Mutating a minibinder against a bacterial four helix bundle protein

The target is a four helix bundle protein from bacteria, with this sequence: MKINKLEDIEAWQRARKLVQEIYRITARDGFSKDFGLRDQIRRAAVSIMSSIAEGFGRRSNREFANFLNYSHGSTAEVQSHFYVALDQSYIEKKTFNSLYKQCDEISRMVLSLSKYLRKK

The starting binder has this sequence: MSEESREKYRKYGRLMLKLTSEEMMILLEDLDKAKTLDEAADIMERLIPYFLRRQRRRKKKNGGKDDEQ

Folding the sequences together gives this model.
């Protein structure tokens, strides 16, 4: 059964752009000096890209779906870090809402694709 | 995307987690120039092994500064 390759590409592309934005905002002012939070959120964000990309090369739909589920977990971890960044005033509410929504979109995409792959 | 590129994503996607922040910034900047996923895979294959080899060289220098003269 064919997997819709356009949806695979979109999930990874959105994850890549999210990572770019996270690196940009964590390089600013006070955020850049909170090494612990900065490094944790950057690592979680890269995990989203990493998990999706790793899934591309898997031979079975079940394995691919497992990596997509893992990427969803990494996305939720990034969202959790956004709450901390907001509470520390490292990001504005507008930025938080935008980034949180981007994470929700990635999560919906990877979970939808995972369910599709499992039902084969 | 080509079969070769899928294998590059599989291999190098995982290795991105080993890059320093500075190395990841450089990678992301170059990836922004890619027009296709095949081009992005080539960028990852070029940069990620290079960065990791550089890291290993620095770790092998005991207590070391990277002094050339």
């Amino acid at each position: 059964m064919k997997i819709n390759k356009l949806e695979d590409i979109e999930a990874w592309q959105r994850a890549r752009k999210l990572v770019q934005e996270i690196y940009r905002i964590t390089a600013r002012d006070g955020f850049s000096k909170d090494f612990g939070l900065r490094d944790q959120i950057r690592r979680a964000a890269v995990s989203i890209m990493s998990s999706i990309a790793e899934g591309f090369g898997r031979r079975s739909n079940r394995e691919f779906a497992n990596f997509l589920n893992y990427s969803h977990g990494s996305t939720a971890e990034v969202q959790s870090h956004f709450y901390v960044a907001l509470d520390q005033s490292y990001i504005e509410k507008k930025t938080f809402n935008s980034l949180y929504k981007q994470c929700d979109e990635i999560s919906r995409m990877v979970l939808s694709l995972s369910k599709y792959l499992r039902k084969k | 995307m080509s079969e070769e590129s899928r294998e590059k994503y599989r291999k190098y996607g995982r290795l991105m987690l080993k890059l320093t922040s500075e190395e990841m910034m450089i990678l992301l900047e170059d990836l922004d120039k890619a027009k296709t996923l095949d081009e992005a895979a080539d960028i990852m294959e070029r940069l990620i092994p290079y960065f990791l080899r550089r890291q290993r060289r620095r770790k092998k220098k005991n207590g070391g500064k990277d002094d050339e003269q």

The structures here are computed rather than measured, and so is every judgment of whether a mutation strengthens, weakens or preserves binding.

Variant 1. We begin with Arg10Tyr, in the binder's first helix, where the arginine sits near another positive charge, the target's Arg58. With the starting design as our running best, this mutation lowers predicted affinity. The tyrosine removes the like-charge pairing and lies against the target's Glu54, Gly57 and Arg58, so the contacts don't explain the loss. We keep the arginine.

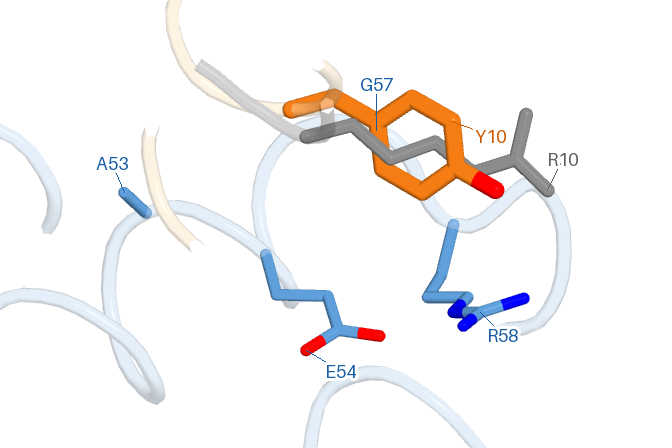
Arg10Tyr beside the target's Ala53, Glu54, Gly57 and Arg58, with the old side chain in gray, the new one in orange and target residues in blue. In every panel, a dashed line is a polar contact in that particular model; some don't hold up in repeat predictions, and the text doesn't count them.

Variant 2. Ser21Asp and Met24Phe come together in the second helix. The serine touches the target's Tyr23 and hydrogen-bonds to Arg42, while the methionine rests on Tyr23, Val46 and Met49. With this pair, the modelled complex seems more loosely bound. Asp21 forms a salt bridge with Arg42 and a hydrogen bond to Tyr23, but also sits near the target's negative Asp39. Phe24 keeps the methionine's partners and adds Val19. Repulsion or the rigid ring could be responsible, and we can't separate them.

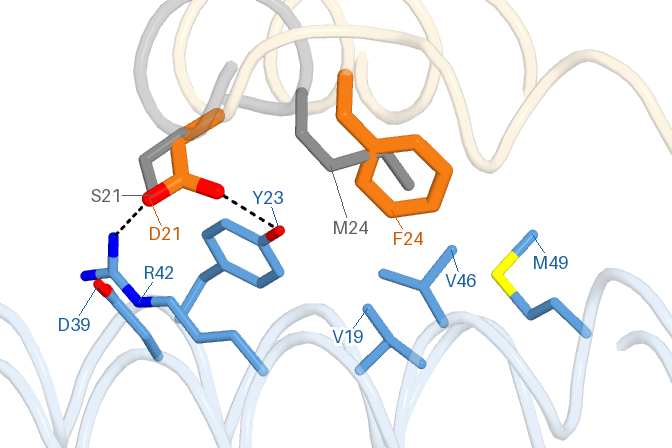
Ser21Asp and Met24Phe with the target's Val19, Tyr23, Asp39, Arg42, Val46 and Met49.

Variant 3. Now we take Met25Tyr with Leu37Glu. The binder's Met25 leans on the target's Tyr23, and Leu37, in the third helix, meets the target's Ile9. The predictions make this binder far inferior to the running best. It finds no reliable placement on the target, so we have no new contacts to read. A charge against greasy Ile9 could be costly, though the tyrosine may matter too.

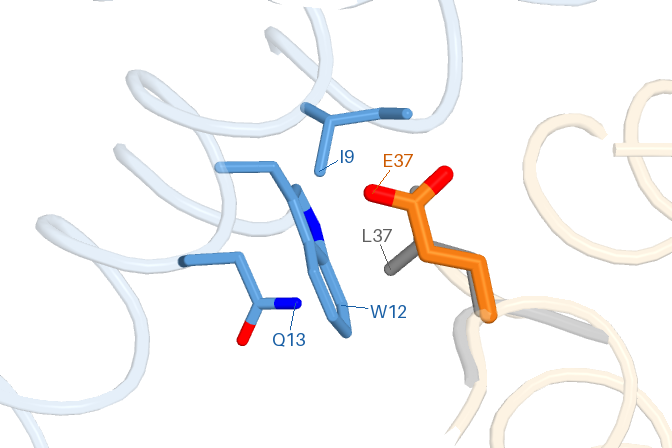
Leu37Glu, laid onto the earlier design's pose, near the target's Ile9, Trp12 and Gln13.

Variant 4. Next comes Leu37Met alone, replacing the leucine that touches the target's Ile9. This one seems to help predicted binding. Methionine keeps Ile9 and also reaches the target's Trp12, Gln13 and Phe56. Its unbranched, flexible chain probably settles into this largely hydrophobic patch more easily than leucine's fork. We carry Met37 forward in a new running best.

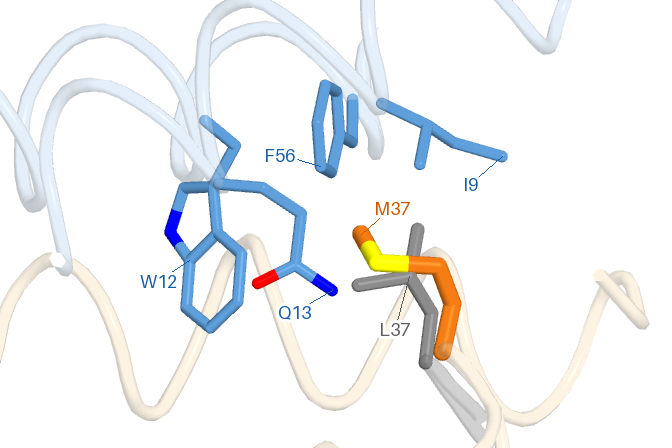
Leu37Met among the target's Ile9, Trp12, Gln13 and Phe56.

Variant 5. Leu31Asn changes a second-helix leucine that lies against the target's Arg16. When we examine computed binding, the result is a large loss relative to the running best. The packing on Arg16 gives way to a backbone hydrogen bond with that residue. Arginine has a hydrocarbon stem beneath its charged tip, and a short polar side chain probably covers that stem poorly.

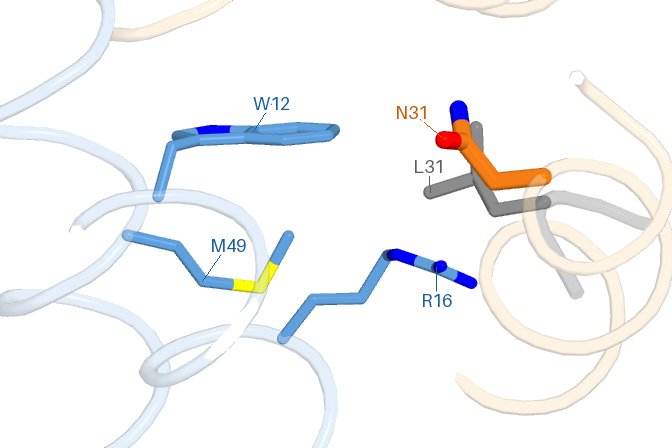
Leu31Asn near the target's Trp12, Arg16 and Met49.

Variant 6. With Ser21Glu, we replace the serine that hydrogen-bonds to the target's Arg42. We'd expect binding to be weaker than the running best's. And yet the glutamate makes salt bridges with the target's Arg38 and Arg42, and packs against Tyr23 and Arg42. Elsewhere, the binder's Met37 loses touch with Gln13. Perhaps the salt bridges don't repay the cost of fitting a longer side chain here.

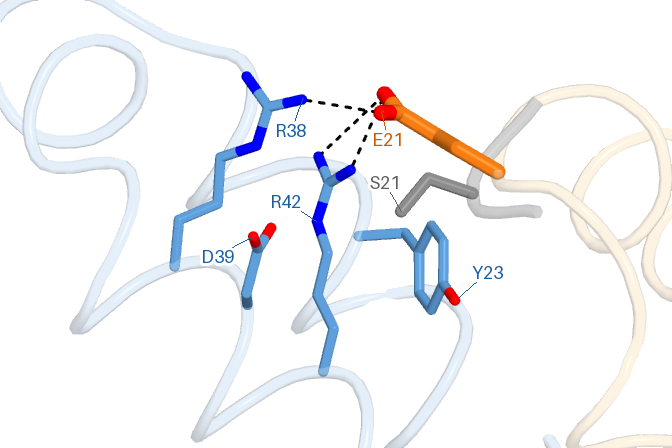
Ser21Glu with the target's Tyr23, Arg38, Asp39 and Arg42.

Variant 7. Here we pair Glu3Gln with Met37Gln. The binder's Glu3 has no lasting contact with the target, while Met37 touches Ile9, Trp12, Gln13 and Phe56. Together, the mutations keep predicted affinity at about the baseline. Position 3 still has no steady partner. Gln37 gives up both aromatic residues, but keeps Ile9 and Gln13 and hydrogen-bonds to the latter, and the binder's Met44 now meets Trp12. A slender, neutral side chain may therefore trade some packing for a polar bond. The running best stays unchanged.

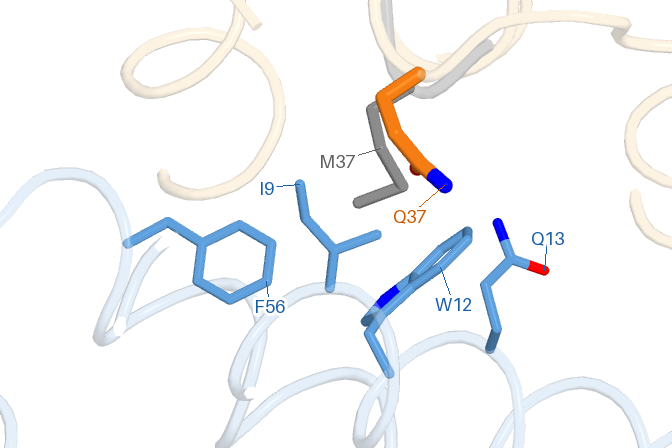
Met37Gln with the target's Ile9, Trp12, Gln13 and Phe56.

Variant 8. Ser21Lys puts a positive charge where the serine bonds to the target's Arg42. The predicted complex seems more loosely bound. The hydrogen bond is gone, and the lysine sits near the target's Arg38, which likely repels it. Since glutamate also lost ground, though, the sign of the charge can't be the whole story.

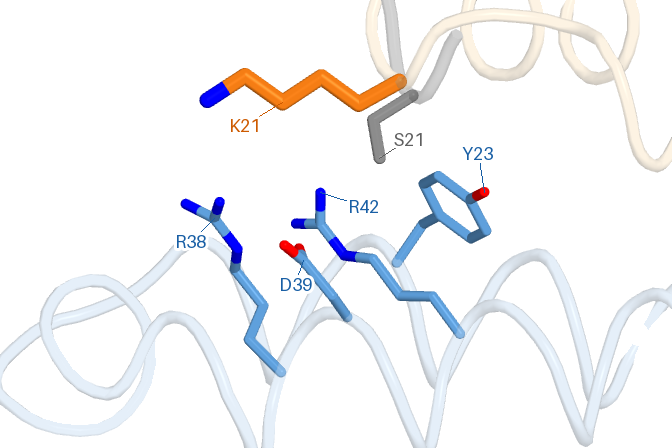
Ser21Lys near the target's Tyr23, Arg38, Asp39 and Arg42.

Variant 9. Let's look at Gly13Thr with Leu28Phe. The glycine, in the first helix, makes a backbone hydrogen bond to the target's Ser50. The leucine, in the second, rests on Val19, Gln20, Tyr23 and Met49, with a backbone bond to Gln20. By the calculation, the pair leaves the binder far inferior to the running best. Thr13 presses on Met49 and Ser50, Phe28 touches Arg16, Val19 and Gln20, and both backbone bonds disappear. The binder's Leu17 also comes away from Ser47 and Ser50. Added bulk may be holding the helices off the target, but we can't say which mutation does it.

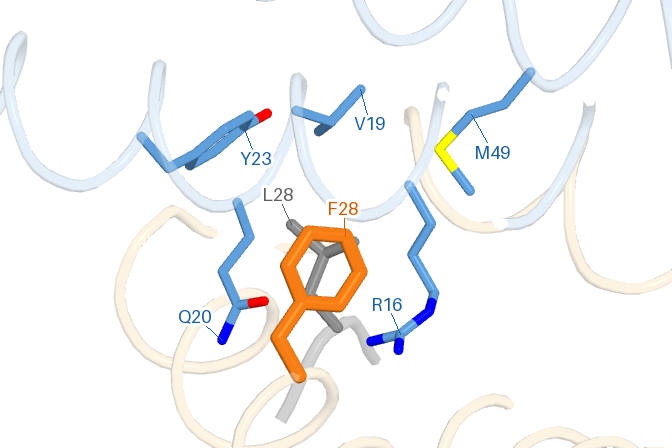
Leu28Phe with the target's Arg16, Val19, Gln20, Tyr23 and Met49.

Variant 10. Ser21Gln offers an uncharged replacement for the serine bonded to the target's Arg42. In the model, it seems to hurt binding. The glutamine lies along Arg42 and hydrogen-bonds to both it and Asp39, which looks attractive. But negative, positive and neutral long side chains have now all fallen short, so size may matter more here than polar bonds.

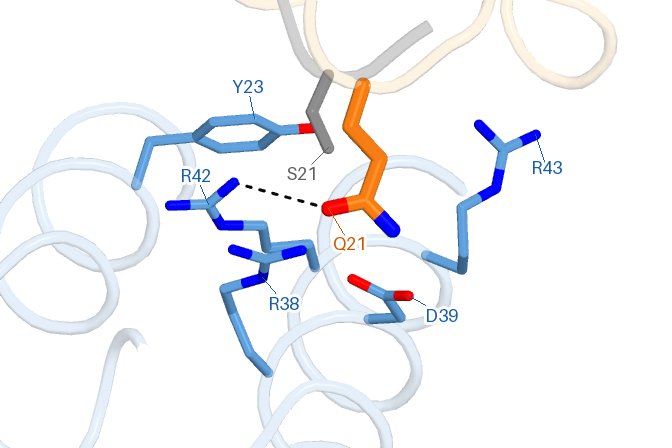
Ser21Gln with the target's Tyr23, Arg38, Asp39, Arg42 and Arg43.

Variant 11. Ser21Trp exchanges that same serine, and its bond to the target's Arg42, for a broad aromatic ring. The computed result is a large loss of binding relative to the running best. The ring contacts the target's Tyr23, Asp39 and Arg42, while the binder's Leu28 loses Tyr23 and its Met37 loses Gln13. The extra bulk plausibly disturbs the fit well beyond its own position.

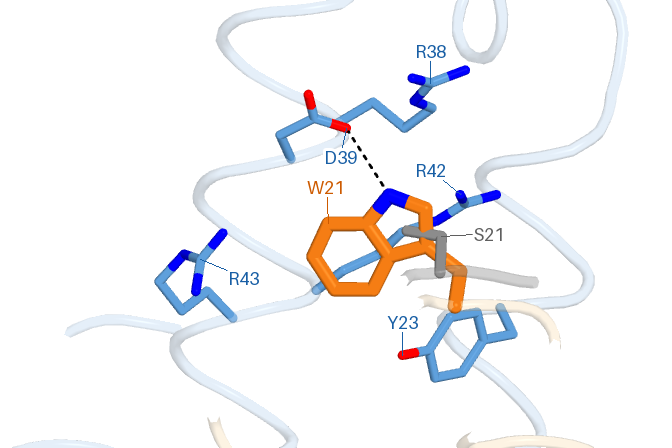
Ser21Trp with the target's Tyr23, Arg38, Asp39, Arg42 and Arg43.

Variant 12. Met37Trp replaces the methionine that spans the target's Ile9, Trp12, Gln13 and Phe56. We'd expect binding to be much weaker than the running best's. Although tryptophan is larger, it keeps only Ile9 and Trp12. A stiff, flat ring probably cannot follow this surface as methionine or glutamine can.

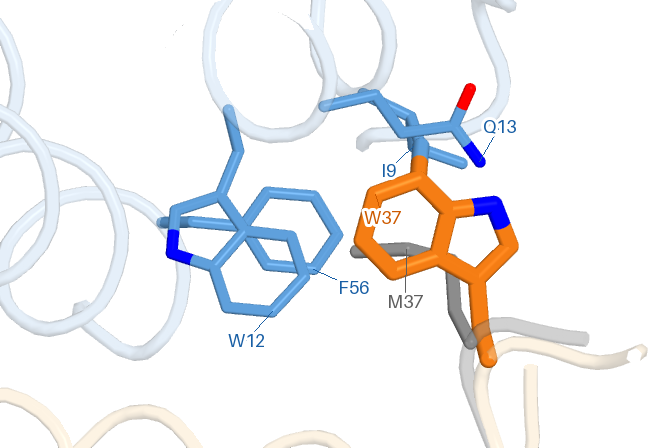
Met37Trp with the target's Ile9, Trp12, Gln13 and Phe56.

Variant 13. Back in the first helix, Tyr9Val changes a residue that touches the target's Trp12, Ala53 and Phe56. Against the running best, predicted affinity stays about level. Valine keeps Ala53 and Phe56 and lets go of Trp12, which the binder's Met44 picks up. Apparently a small hydrophobic group can do the tyrosine's job. With no clear gain, we retain Tyr9.

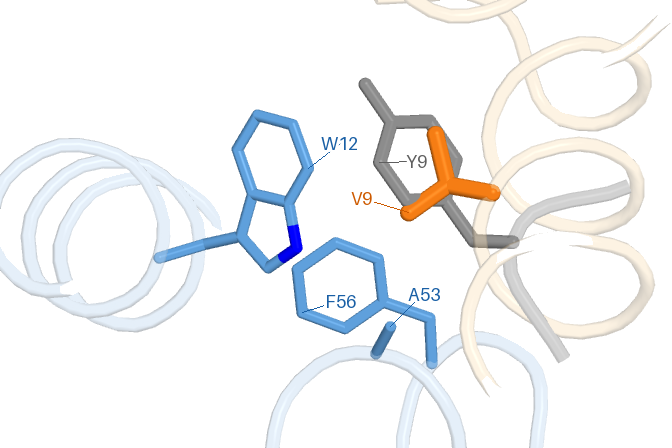
Tyr9Val with the target's Trp12, Ala53 and Phe56.

Variant 14. Now consider Arg6Ala with Leu31Ala. The binder's Arg6 lies against the target's Lys2, a like charge, forms a salt bridge with Asp8 and hydrogen-bonds to the backbone of Phe56. Leu31 covers the target's Arg16. With both shortened, the modelled complex seems more loosely bound. Ala6 merely touches Phe56, although the binder's Arg10 takes over the backbone bond. Ala31 has only a backbone bond to Arg16, just as asparagine did. Either lost side chain could account for the decline.

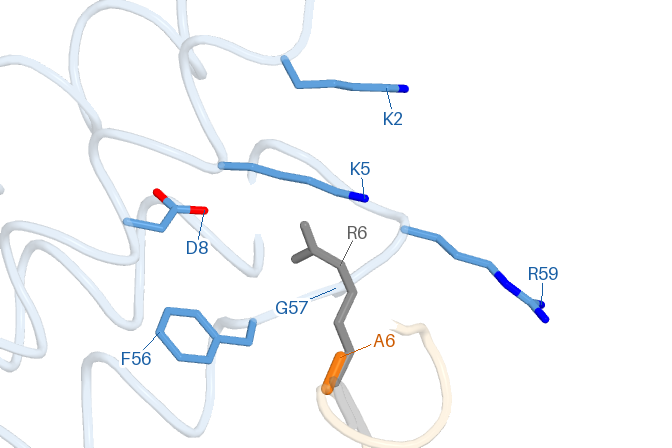
Arg6Ala near the target's Lys2, Lys5, Asp8, Phe56, Gly57 and Arg59.

Variant 15. Tyr9Leu returns us to the tyrosine on the target's Trp12, Ala53 and Phe56. As computed, it makes the binder superior to the running best. Leucine touches Ala53 and Phe56, as valine did. Nearby, the binder's Arg6 now packs against Gly57, and Arg10 hydrogen-bonds to that glycine's backbone, although Leu17 and Leu28 give up some contacts. Leucine suits a helix better than valine and may fill this spot more snugly than either alternative. Leu9 joins Met37 in the running best.

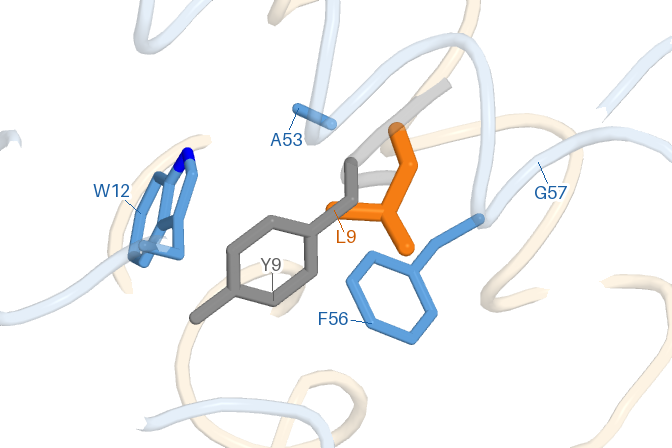
Tyr9Leu with the target's Trp12, Ala53, Phe56 and Gly57.

Variant 16. Arg6Phe replaces an arginine that now hydrogen-bonds to the backbone of the target's Phe56 and Arg58, touches Gly57 and sits near the positive Arg59. This seems to hurt predicted binding. The binder shifts, and the new ring lands on the target's Ile9 and Phe56. The binder's Glu3 loses a salt bridge to Arg59, and its Leu9 leaves Ala53. Phenylalanine's side chain, like alanine's, cannot donate hydrogen bonds, so arginine probably helps to anchor this end.

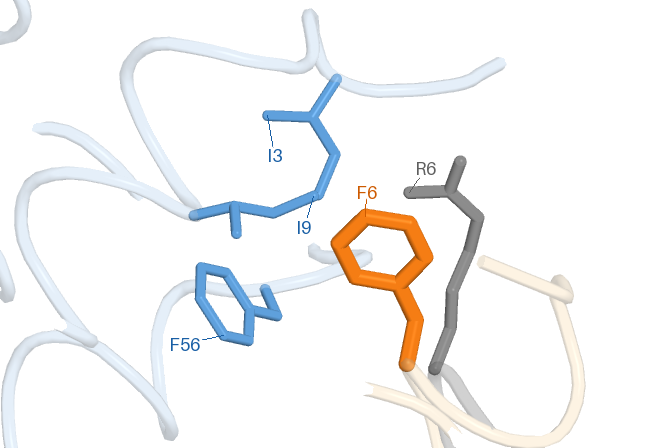
Arg6Phe, with the old binder laid onto the new pose, near the target's Ile3, Ile9 and Phe56.

Variant 17. Leu31Met comes with Ala40Val, in the third helix. Both original residues touch the target's Trp12, and Leu31 also makes a backbone bond to Gln13. For predicted binding, the result is rough parity with the running best. Both replacements keep Trp12, and Met31 also lies on Arg16, while the binder's Arg14 loses its salt bridge to Glu54. Unlike asparagine and alanine, methionine presumably preserves the hydrophobic cover at position 31. Neither mutation is carried forward.

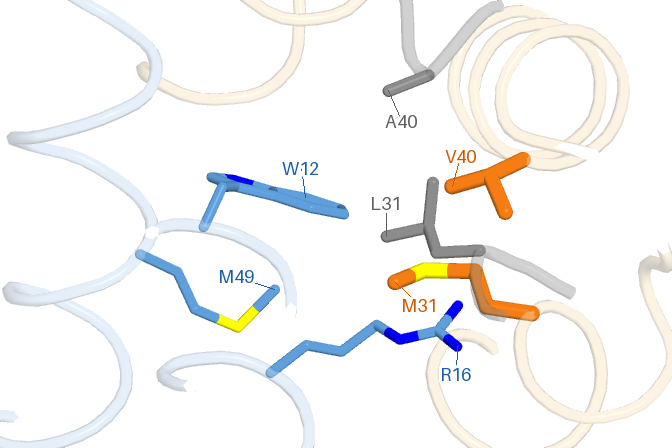
Leu31Met and Ala40Val near the target's Trp12, Arg16 and Met49.

Variant 18. Here we combine Leu17Lys with Ser21Pro. In the running best, the first-helix leucine touches the target's Val46, and the serine now only rests against Tyr23. We'd expect this variant to bind more strongly than the running best. Lys17 just grazes the target's Val46, Ser47 and Ser50, and Pro21 stays on Tyr23, so the contacts don't explain the gain. Proline is compact and might steady the start of the second helix, but neither mutation is tested alone. We keep both.

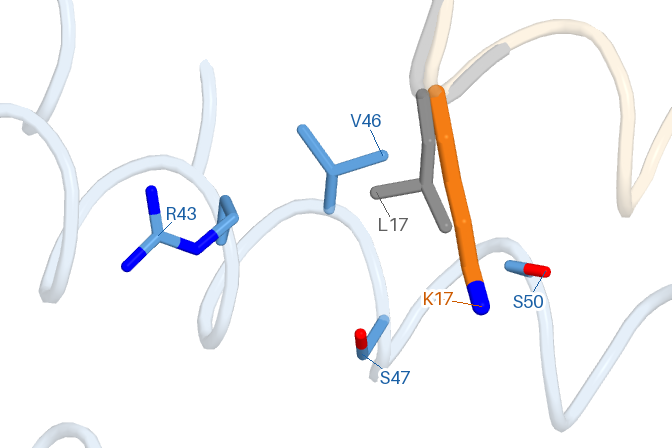
Leu17Lys near the target's Arg43, Val46, Ser47 and Ser50.

That gives us the overall best design, carrying Tyr9Leu, Leu17Lys, Ser21Pro and Leu37Met, with a confidently modelled interface and far better predicted binding than the start. Its sequence is: MSEESREKLRKYGRLMKKLTPEEMMILLEDLDKAKTMDEAADIMERLIPYFLRRQRRRKKKNGGKDDEQ

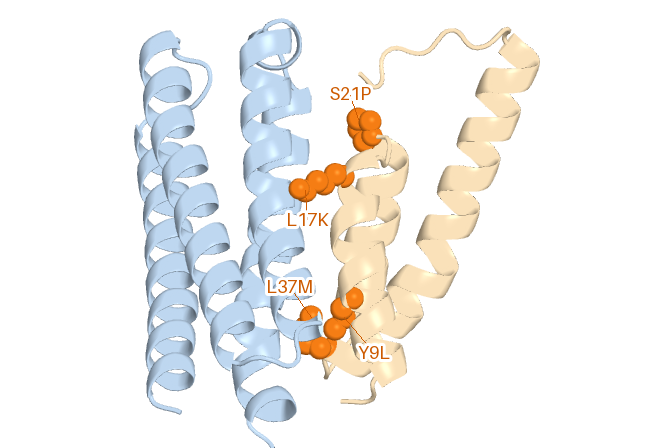
The whole final complex, with the target in pale blue, the binder in pale orange and the side chains that differ from the start as orange spheres.

So what does this target want? The predictions favor medium-sized hydrophobic side chains around its Ile9, Trp12, Ala53 and Phe56. That means leucine at binder position 9 and flexible methionine at 37, with valine and glutamine, respectively, appearing tolerable. Position 31 seems to need leucine or methionine beside the target's Trp12 and Arg16. The binder's Met24, Met25 and Leu28 cover the surface around the target's Val19, Gln20, Tyr23, Val46 and Met49, and Asp32 forms a salt bridge with Arg16.

The predictions also favor arginines at binder positions 6 and 10, which bond to the target's backbone from Phe56 to Arg58, despite the positive charges nearby. Position 21 does best when compact, with serine or, alongside Lys17, proline. Gly13, against the target's Ser50, is worth keeping, though its replacement is seen only in a pair.

What the predictions discourage is a long side chain at 21, a short polar one at 31, and new aromatic rings: every variant here that introduces one, alone or in a pair, is expected to bind more weakly, even when it adds contacts.